# Designing a nanobody against a HicB family protein

The target is a predicted nuclease of the RNase H fold, HicB family, from Alphaproteobacteria.

Target sequence: MGERPHYKIIIEPLSEEDGGGFVATVPDLPGCMSDGATEFEAVQNVQDAITCWIEAAEENHRPIPVPSHLRPAAAG

Starting nanobody, numbered sequentially: QLQLVESGGGLVQAGGSMRLSCAASGSIRVQPMGWHRQAPGKQRELVAAIDLRGTDYDDSVKGRFTISRDNTKNTVYLQMNSLKVEDTAVYYCARDLGPDDGLAYWGQGTQVTVSS

The predicted pose of the binder on its target:
């Protein structure tokens, strides 16, 4: 039984005006994001957001994107 | 699992005010969030939206409704003032995951009934 695919996660600091900490986004799952006080917490929290995104997509009969690192490169 | 639980609905007279709450089981600080409503026989419509950068409102509620959030409680609010009978609907809190194609994670909804 396979695990859920692993998606690229981008971690960026948030400015003090935005409340500090870090945002985690998932480029292959548009709109999937979370945050944390540390990079580690942001990565942990975004795992829950990924689960939520996939559940919403399945409920709406939307395809689950294949992680981009698993797709063949468009090469000659 | 990131659950959303709405509360605060009920019966209110026209001209009155009501505050809805939406408690999330996880962080919502950066997540685009919205309040939507569905009146009997109508399609669900976006009422108010909030993200890290700001807020936006449907024209029918501008100046009367205010969306806000408390990130320490992971809660989104909708303050509704000057209520009208046409505001009667089930109000849903949502994580707006795909705003261009309507993908969202929904709460179960709370009824707001405005009587004349």
């Amino acid at each position: 039984m396979g695990e859920r695919p692993h998606y690229k996660i981008i971690i960026e600091p948030l400015s003090e005006e935005d409340g500090g900490g870090f945002v985690a986004t998932v480029p292959d799952l548009p709109g999937c994001m979370s945050d944390g006080a540390t990079e580690f917490e942001a990565v942990q929290n975004v795992q829950d957001a990924i689960t939520c995104w996939i559940e919403a997509a399945e409920e709406n009969h939307r395809p689950i994107p294949v992680p981009s690192h698993l797709r063949p490169a468009a090469a000659g | 699992q990131l659950q959303l639980v709405e509360s605060g609905g009920g019966l209110v007279q026209a001209g009155g005010s009501m505050r809805l709450s939406c408690a999330a089981s996880g962080s919502i600080r950066v997540q685009p969030m919205g309040w939507h409503r569905q009146a009997p026989g109508k399609q669900r419509e976006l009422v108010a939206a909030i993200d890290l950068r700001g807020t936006d409102y449907d024209d029918s509620v501008k100046g009367r409704f205010t969306i806000s959030r408390d990130n320490t409680k992971n809660t989104v609010y909708l303050q509704m003032n000057s209520l009208k009978v046409e505001d009667t609907a089930v109000y849903y809190c949502a994580r707006d995951l795909g705003p261009d194609d309507g993908l969202a994670y929904w709460g179960q909804g709370t009824q707001v009934t405005v009587s004349s």

All structures and binding outcomes here come from computation, not from experiment.

1. Problem: The binder's Val30, in CDR1, rests against target Val23, Met33, Ser34 and Asp35. What does isoleucine in its place do? Solution: Computed binding goes down, so the starting design remains the reference, the best so far. No reliable pose emerges, but the extra carbon may crowd a snug site.

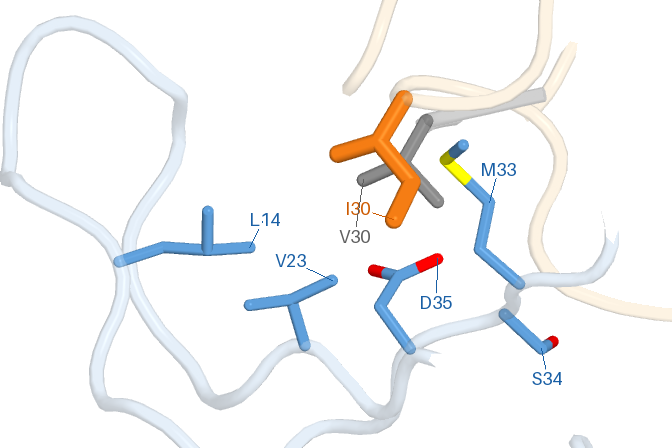
Isoleucine (orange) in place of the binder's Val30 (gray), with target Val23, Met33, Ser34 and Asp35 in blue. Only one of the repeated predictions is pictured each time, with dashes for its possible hydrogen bonds; the text counts only contacts that most of the models share.

2. Problem: In CDR3, Leu97 touches the target's Trp53. How does phenylalanine fare there? Solution: It is predicted to bind better and becomes the reference. The ring keeps Trp53 and adds target Gly31, Cys32 and Cys52, probably covering surface that leucine cannot reach.

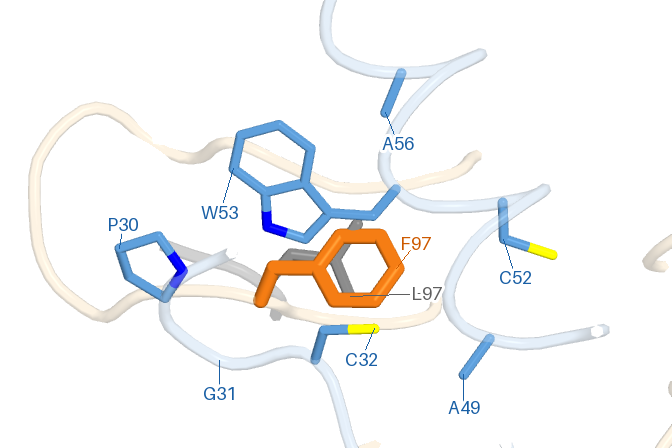
Phenylalanine in place of Leu97, with target Gly31, Cys32, Cys52 and Trp53.

3. Problem: What about threonine in place of the binder's Asp101, which only grazes target Arg62 in the reference? Solution: The design ranks better, and the replacement is kept. Thr101 meets target Pro30 and hydrogen-bonds to Arg62 through its backbone. A small neutral side chain may settle beside proline more easily than a charged one.

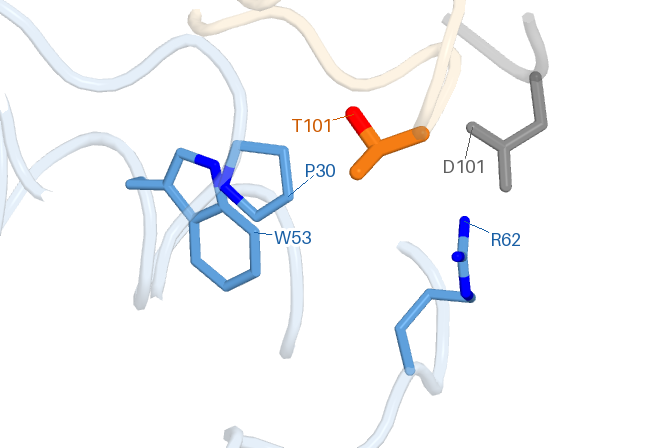
Threonine in place of Asp101, with target Pro30, Trp53 and Arg62, the old binder overlaid on the new pose.

4. Problem: The binder's Gln31 brushes target Gly31 and Met33, and its Ala104 brushes target Ala56. What follows from asparagine at 31 and valine at 104? Solution: The modelled interaction gets stronger, and both carry forward. Asn31 hydrogen-bonds to the Met33 backbone, while Val104 only skims target Ala56 and Asn60. The shorter amide may sit better, though this step cannot separate the two replacements.

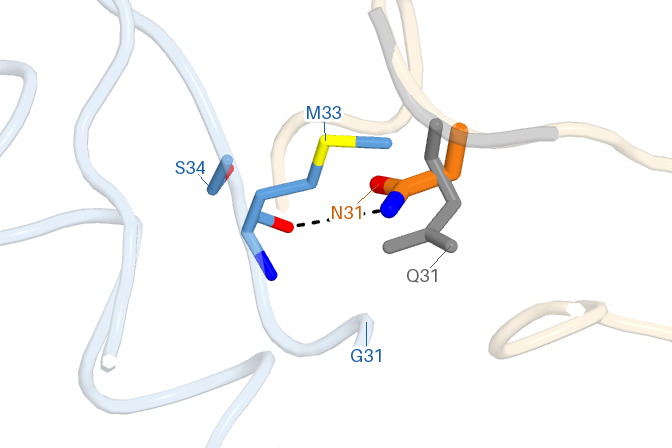
Asparagine in place of Gln31, with target Gly31, Met33 and Ser34.

5. Problem: The binder's Phe97 spans target Gly31, Cys32, Cys52 and Trp53. How does methionine compare? Solution: It ranks worse, so phenylalanine stays. Met97 reaches only Cys52 and Trp53, suggesting that a flexible chain covers this patch less well than a flat ring.

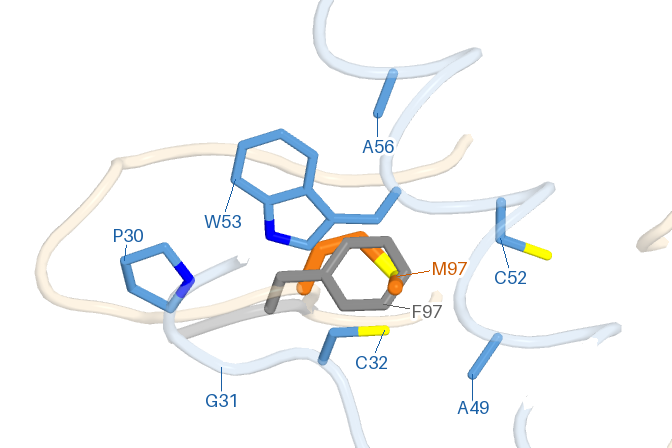
Methionine in place of Phe97, with target Gly31, Cys32, Cys52 and Trp53.

6. Problem: This step puts histidine in place of Arg29, alanine in place of Pro32, serine in place of Asp51 and methionine in place of Arg95. On the target, Arg29 forms a salt bridge with Asp35 and bonds to the Asp18 and Gly20 backbones, while Arg95 pairs with Asp48 and touches Ala49. Pro32 grazes target Met33, and Asp51 has no lasting contact. What results? Solution: Computed binding goes up, giving a new reference. His29 hydrogen-bonds to Asp18 and Asp35, while the other three make no stable contact. The binder's Gln1 gains target Asp48, Thr51 and Glu55, as its Gln3, Ser25 and Ser27 each lose a contact. The binder may be settling differently, but no single replacement can take the credit.

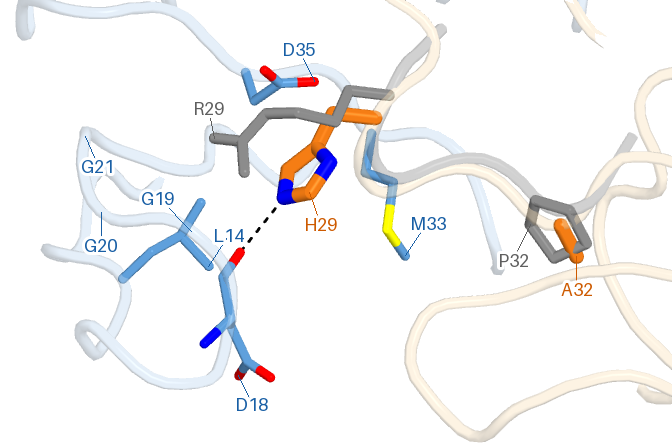
Histidine in place of Arg29 and alanine in place of Pro32, with target Asp18, Met33 and Asp35.

7. Problem: The binder's His29 bonds to target Asp18 and Asp35, its Asn31 to Met33 and its Thr101 to Arg62, while its Gly54 has no steady partner. What do arginine, histidine, glutamate and serine in their respective places do? Solution: The variant is predicted to bind far worse. Arg29 and Glu101 form salt bridges with Asp35 and Arg62, but the binder's Val30 loses target Leu14 and its backbone bond to Asp35. New charge pairs may not make up for a less well seated CDR1.

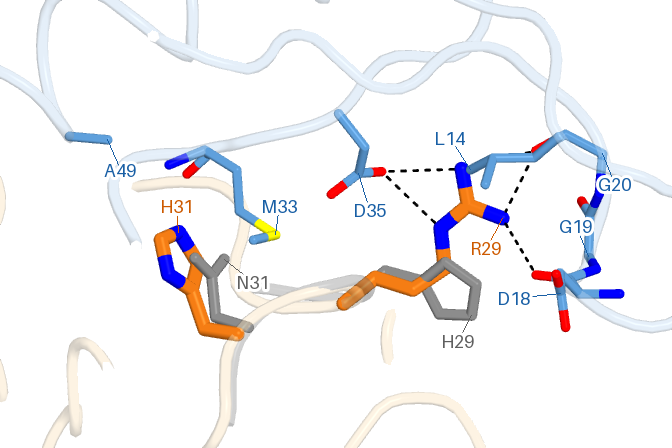
Arginine in place of His29 and histidine in place of Asn31, with target Leu14, Asp18, Met33 and Asp35.

8. Problem: The binder's Leu103 lies against target Trp53, Ala56, Ala57, Asn60 and Arg62. Does its isomer, isoleucine, make a difference? Solution: The modelled interaction gets much weaker. Ile103 loses Asn60 and Arg62, although the binder's Tyr105 gains Ala56. Branching nearer the backbone probably fits this helix face poorly.

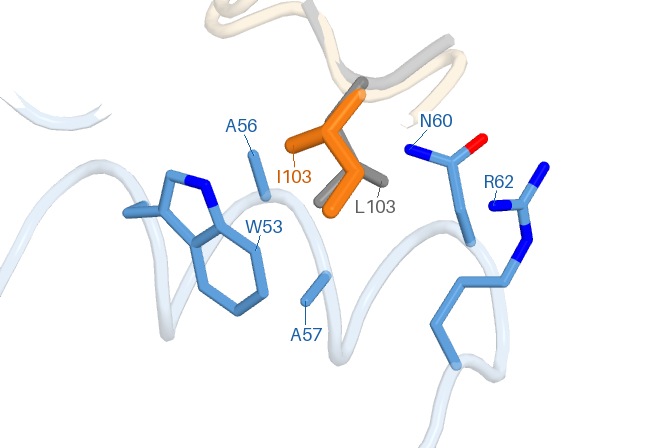
Isoleucine in place of Leu103, with target Trp53, Ala56, Ala57, Asn60 and Arg62.

9. Problem: What happens with isoleucine in place of Phe97, the ring over target Gly31, Cys32, Cys52 and Trp53? Solution: The design ranks far worse. With no dependable pose, lost aromatic coverage is only a plausible explanation.

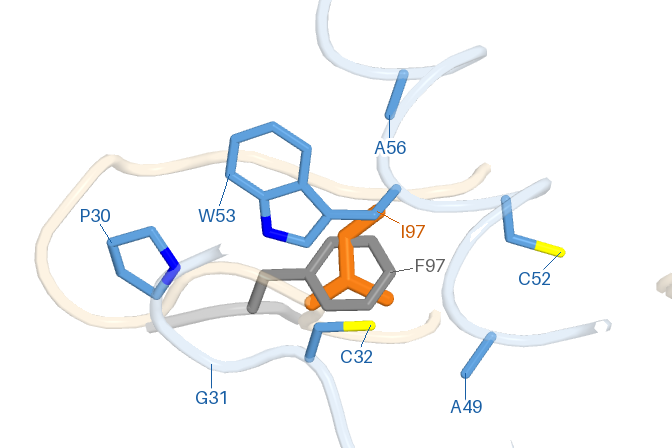
Isoleucine in place of Phe97, with target Gly31, Cys32, Cys52 and Trp53.

10. Problem: The binder's Tyr105 leans on target Cys52. What does methionine do there? Solution: Computed binding goes down. Met105 still touches Cys52, but the binder's Gln1 loses its bond to target Asp48, and Phe97 loses target Cys32. The tyrosine ring may help hold other contacts in position.

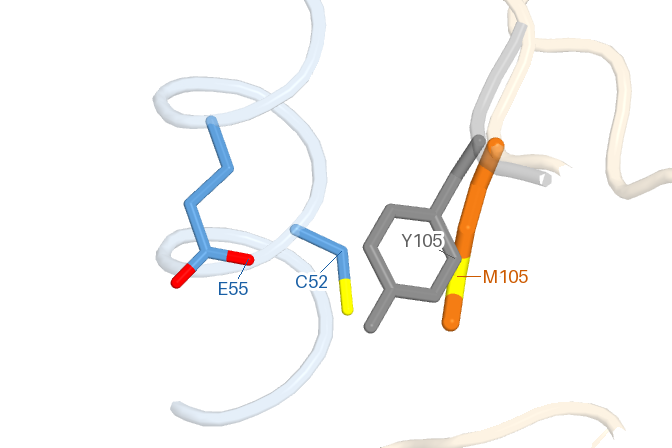
Methionine in place of Tyr105, with target Cys52 and Glu55.

11. Problem: Phe97 still covers target Gly31, Cys32, Cys52 and Trp53. How does methionine in its place fare in the current reference? Solution: It is predicted to bind far worse. Met97 adds a backbone bond to Trp53 but gives up Gly31 and Cys32, and the binder's Gln1 loses its bonds to target Asp48 and Glu55. Those extra losses may explain the steeper drop than in step 5.

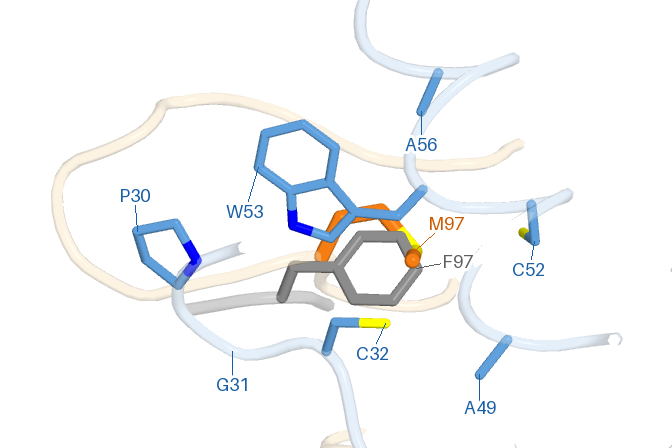
Methionine in place of Phe97, with target Gly31, Cys32, Cys52 and Trp53.

12. Problem: Leu52, in CDR2, touches target Asp18, and Tyr105 touches target Cys52. What if they become aspartate and lysine, respectively? Solution: Computed binding falls sharply, and the pose is uncertain. Aspartate might repel Asp18, and lysine might miss the ring's packing, but their effects cannot be separated.

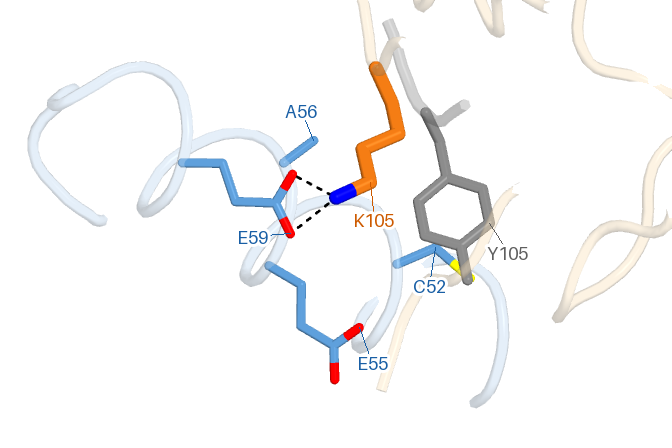
Lysine in place of Tyr105, with target Cys52, Glu55, Ala56 and Glu59.

13. Problem: The binder's Asn31 bonds to the backbone of target Met33. What does restoring glutamine do? Solution: The modelled interaction gets weaker. Gln31 keeps that bond, but the binder's His29 and Val30 lose their backbone bonds to target Asp35. The longer side chain probably displaces the loop, which supports a role for asparagine in step 4.

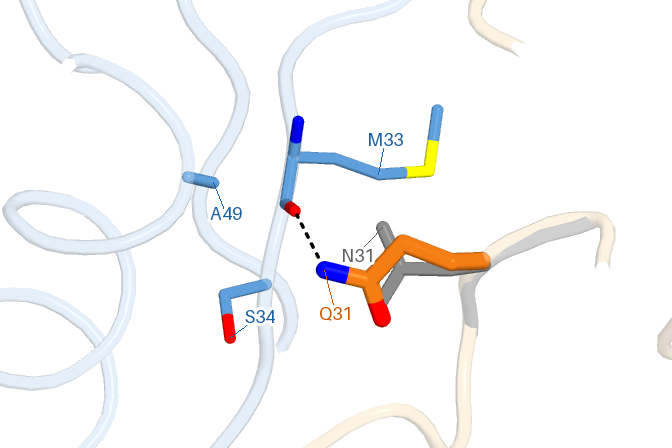
Glutamine in place of Asn31, with target Met33, Ser34 and Ala49.

14. Problem: On the target, the binder's Ser27 bonds to Asp35, Phe97 covers the Trp53 patch, Thr101 meets Pro30 and Arg62, and Tyr105 touches Cys52. How do threonine, leucine, alanine and aspartate fare in their respective places? Solution: The combination ranks far worse and yields no trustworthy pose. Undoing step 2 likely contributes, though the other replacements may too.

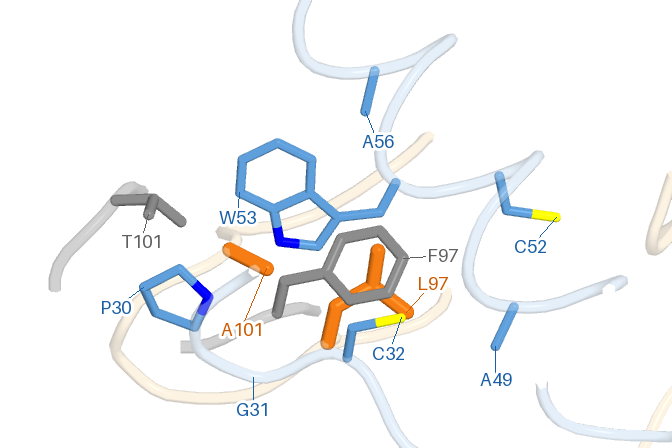
Leucine in place of Phe97 and alanine in place of Thr101, overlaid on the earlier pose, with target Pro30, Cys52 and Trp53.

15. Problem: The binder's Ile28 and Asp100 skim target Asp35 and Pro30, while its Leu103 and Tyr105 lie along the target's Trp53 helix. What comes of lysine at 28, methionine at 100, serine at 103 and glutamate at 105? Solution: The design is predicted to bind much worse. Its contacts cannot be read reliably, but polar side chains at 103 and 105 plausibly sacrifice hydrophobic packing.

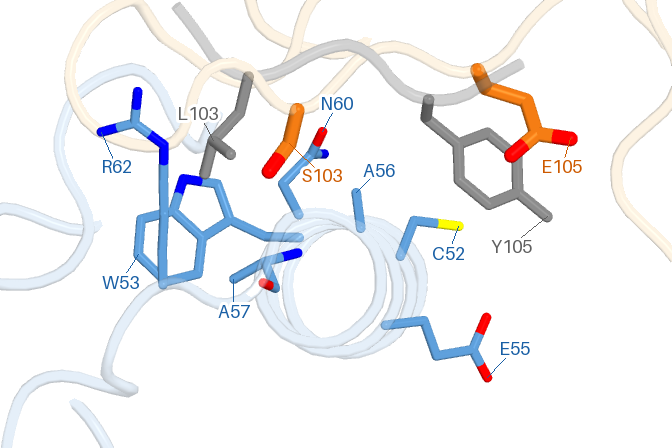
Serine in place of Leu103 and glutamate in place of Tyr105, with target Cys52, Trp53, Ala56 and Asn60.

16. Problem: The binder's Ser27 and Ile28 sit by target Asp35, its Thr101 by Pro30 and Arg62, and its Tyr105 by Cys52. What about glycine, leucine, isoleucine and arginine, in that order? Solution: Computed binding goes down steeply. Ile101 shifts onto target Trp53, Ala57 and Arg62, and Arg105 pairs with target Glu55, but Leu103 loses Trp53 and Phe97 loses target Cys32. The new contacts may come at the expense of better CDR3 packing.

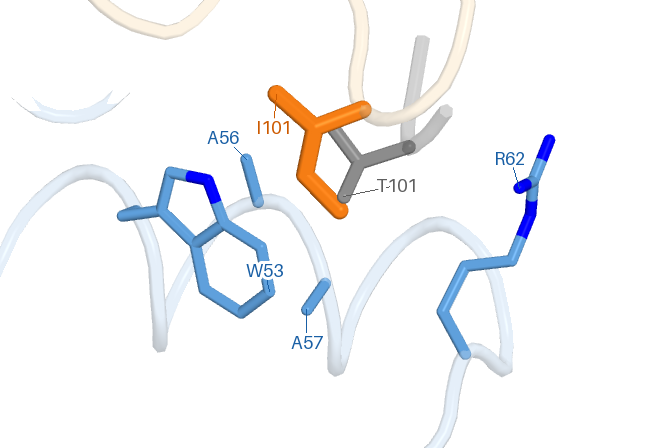
Isoleucine in place of Thr101, with target Trp53, Ala57 and Arg62, the old binder overlaid on the new pose.

17. Problem: What does valine in place of Phe97 do at target Gly31, Cys32, Cys52 and Trp53? Solution: The modelled interaction becomes far weaker. Val97 retains only Trp53. The binder's Met95 and Pro99 pick up Cys52 and Gly31, apparently without making up for the ring.

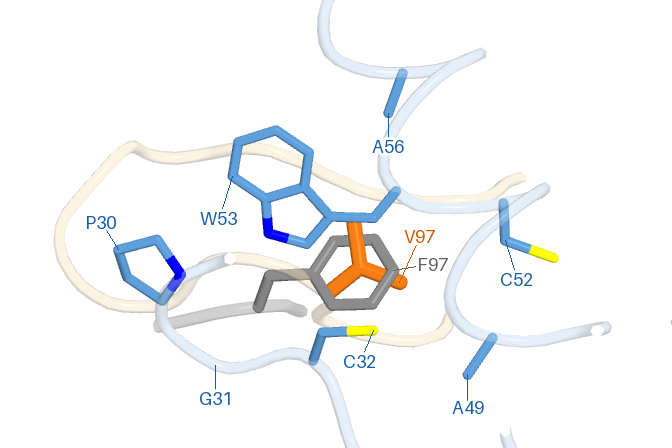
Valine in place of Phe97, with target Gly31, Cys32, Cys52 and Trp53.

18. Problem: His29 engages target Asp18 and Asp35, and Tyr105 touches target Cys52. How do threonine at 29 and phenylalanine at 105 compare? Solution: The design ranks about the same, and the reference stays. Thr29 keeps only the backbone bond to Asp35, and Phe105 still meets Cys52. The histidine ring and tyrosine hydroxyl may be dispensable, unless opposing effects cancel.

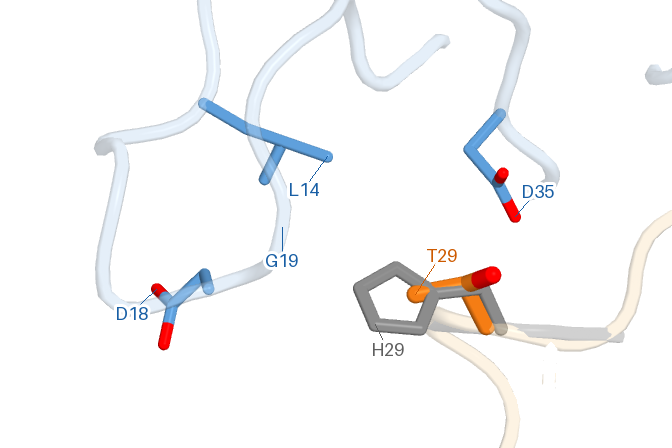
Threonine in place of His29, with target Leu14, Asp18, Gly19 and Asp35.

19. Problem: Phe97 covers the target's Trp53 patch, while Val104 grazes target Ala56. What happens with isoleucine at 97 and alanine at 104? Solution: The pair ranks far worse. Ile97 contacts Trp53 and Ala56 but misses target Gly31, Cys32 and Cys52, and Thr101 loses target Pro30. Given step 9, isoleucine alone could account for the drop.

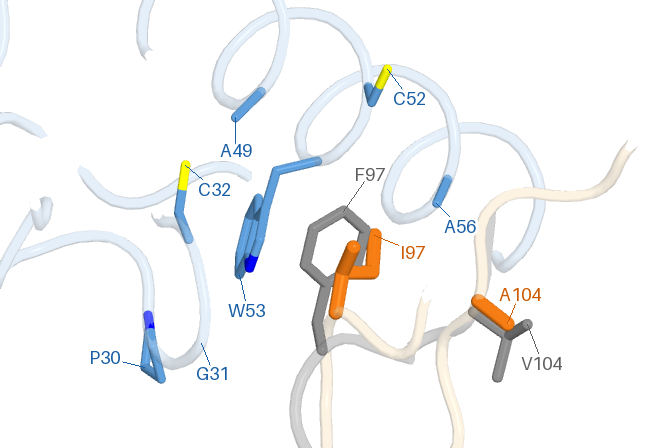
Isoleucine in place of Phe97 and alanine in place of Val104, with target Pro30, Cys52, Trp53 and Ala56.

The best design is the reference from step 6, which also carries the replacements from steps 2, 3 and 4. It is predicted to bind far better than the start, with a confidently modelled interface.

Final sequence: QLQLVESGGGLVQAGGSMRLSCAASGSIHVNAMGWHRQAPGKQRELVAAISLRGTDYDDSVKGRFTISRDNTKNTVYLQMNSLKVEDTAVYYCAMDFGPDTGLVYWGQGTQVTVSS

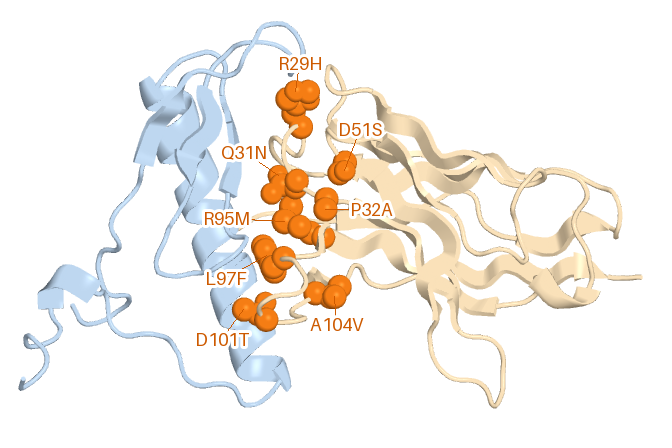
The final complex, with the target pale blue, the binder pale orange and side chains that differ from the start as orange spheres.

Against this target, the predictions favor a CDR3 with closely fitted hydrophobic side chains. That means phenylalanine at 97 to span target Gly31, Cys32, Cys52 and Trp53, leucine at 103 along the helix, and an aromatic ring at 105 against Cys52. Threonine at 101 suits the spot beside target Pro30 and Arg62.

In CDR1, they favor compact side chains, valine at 30 and asparagine at 31, lying along the target's Met33 to Asp35 strand, with backbone bonds from binder positions 29 and 30 to Asp35. They disfavor aliphatic residues at 97, isoleucine at 30 or 103, and glutamine at 31. Combinations that put a charge at 105, or gain salt bridges while losing established packing, are also predicted to bind much worse.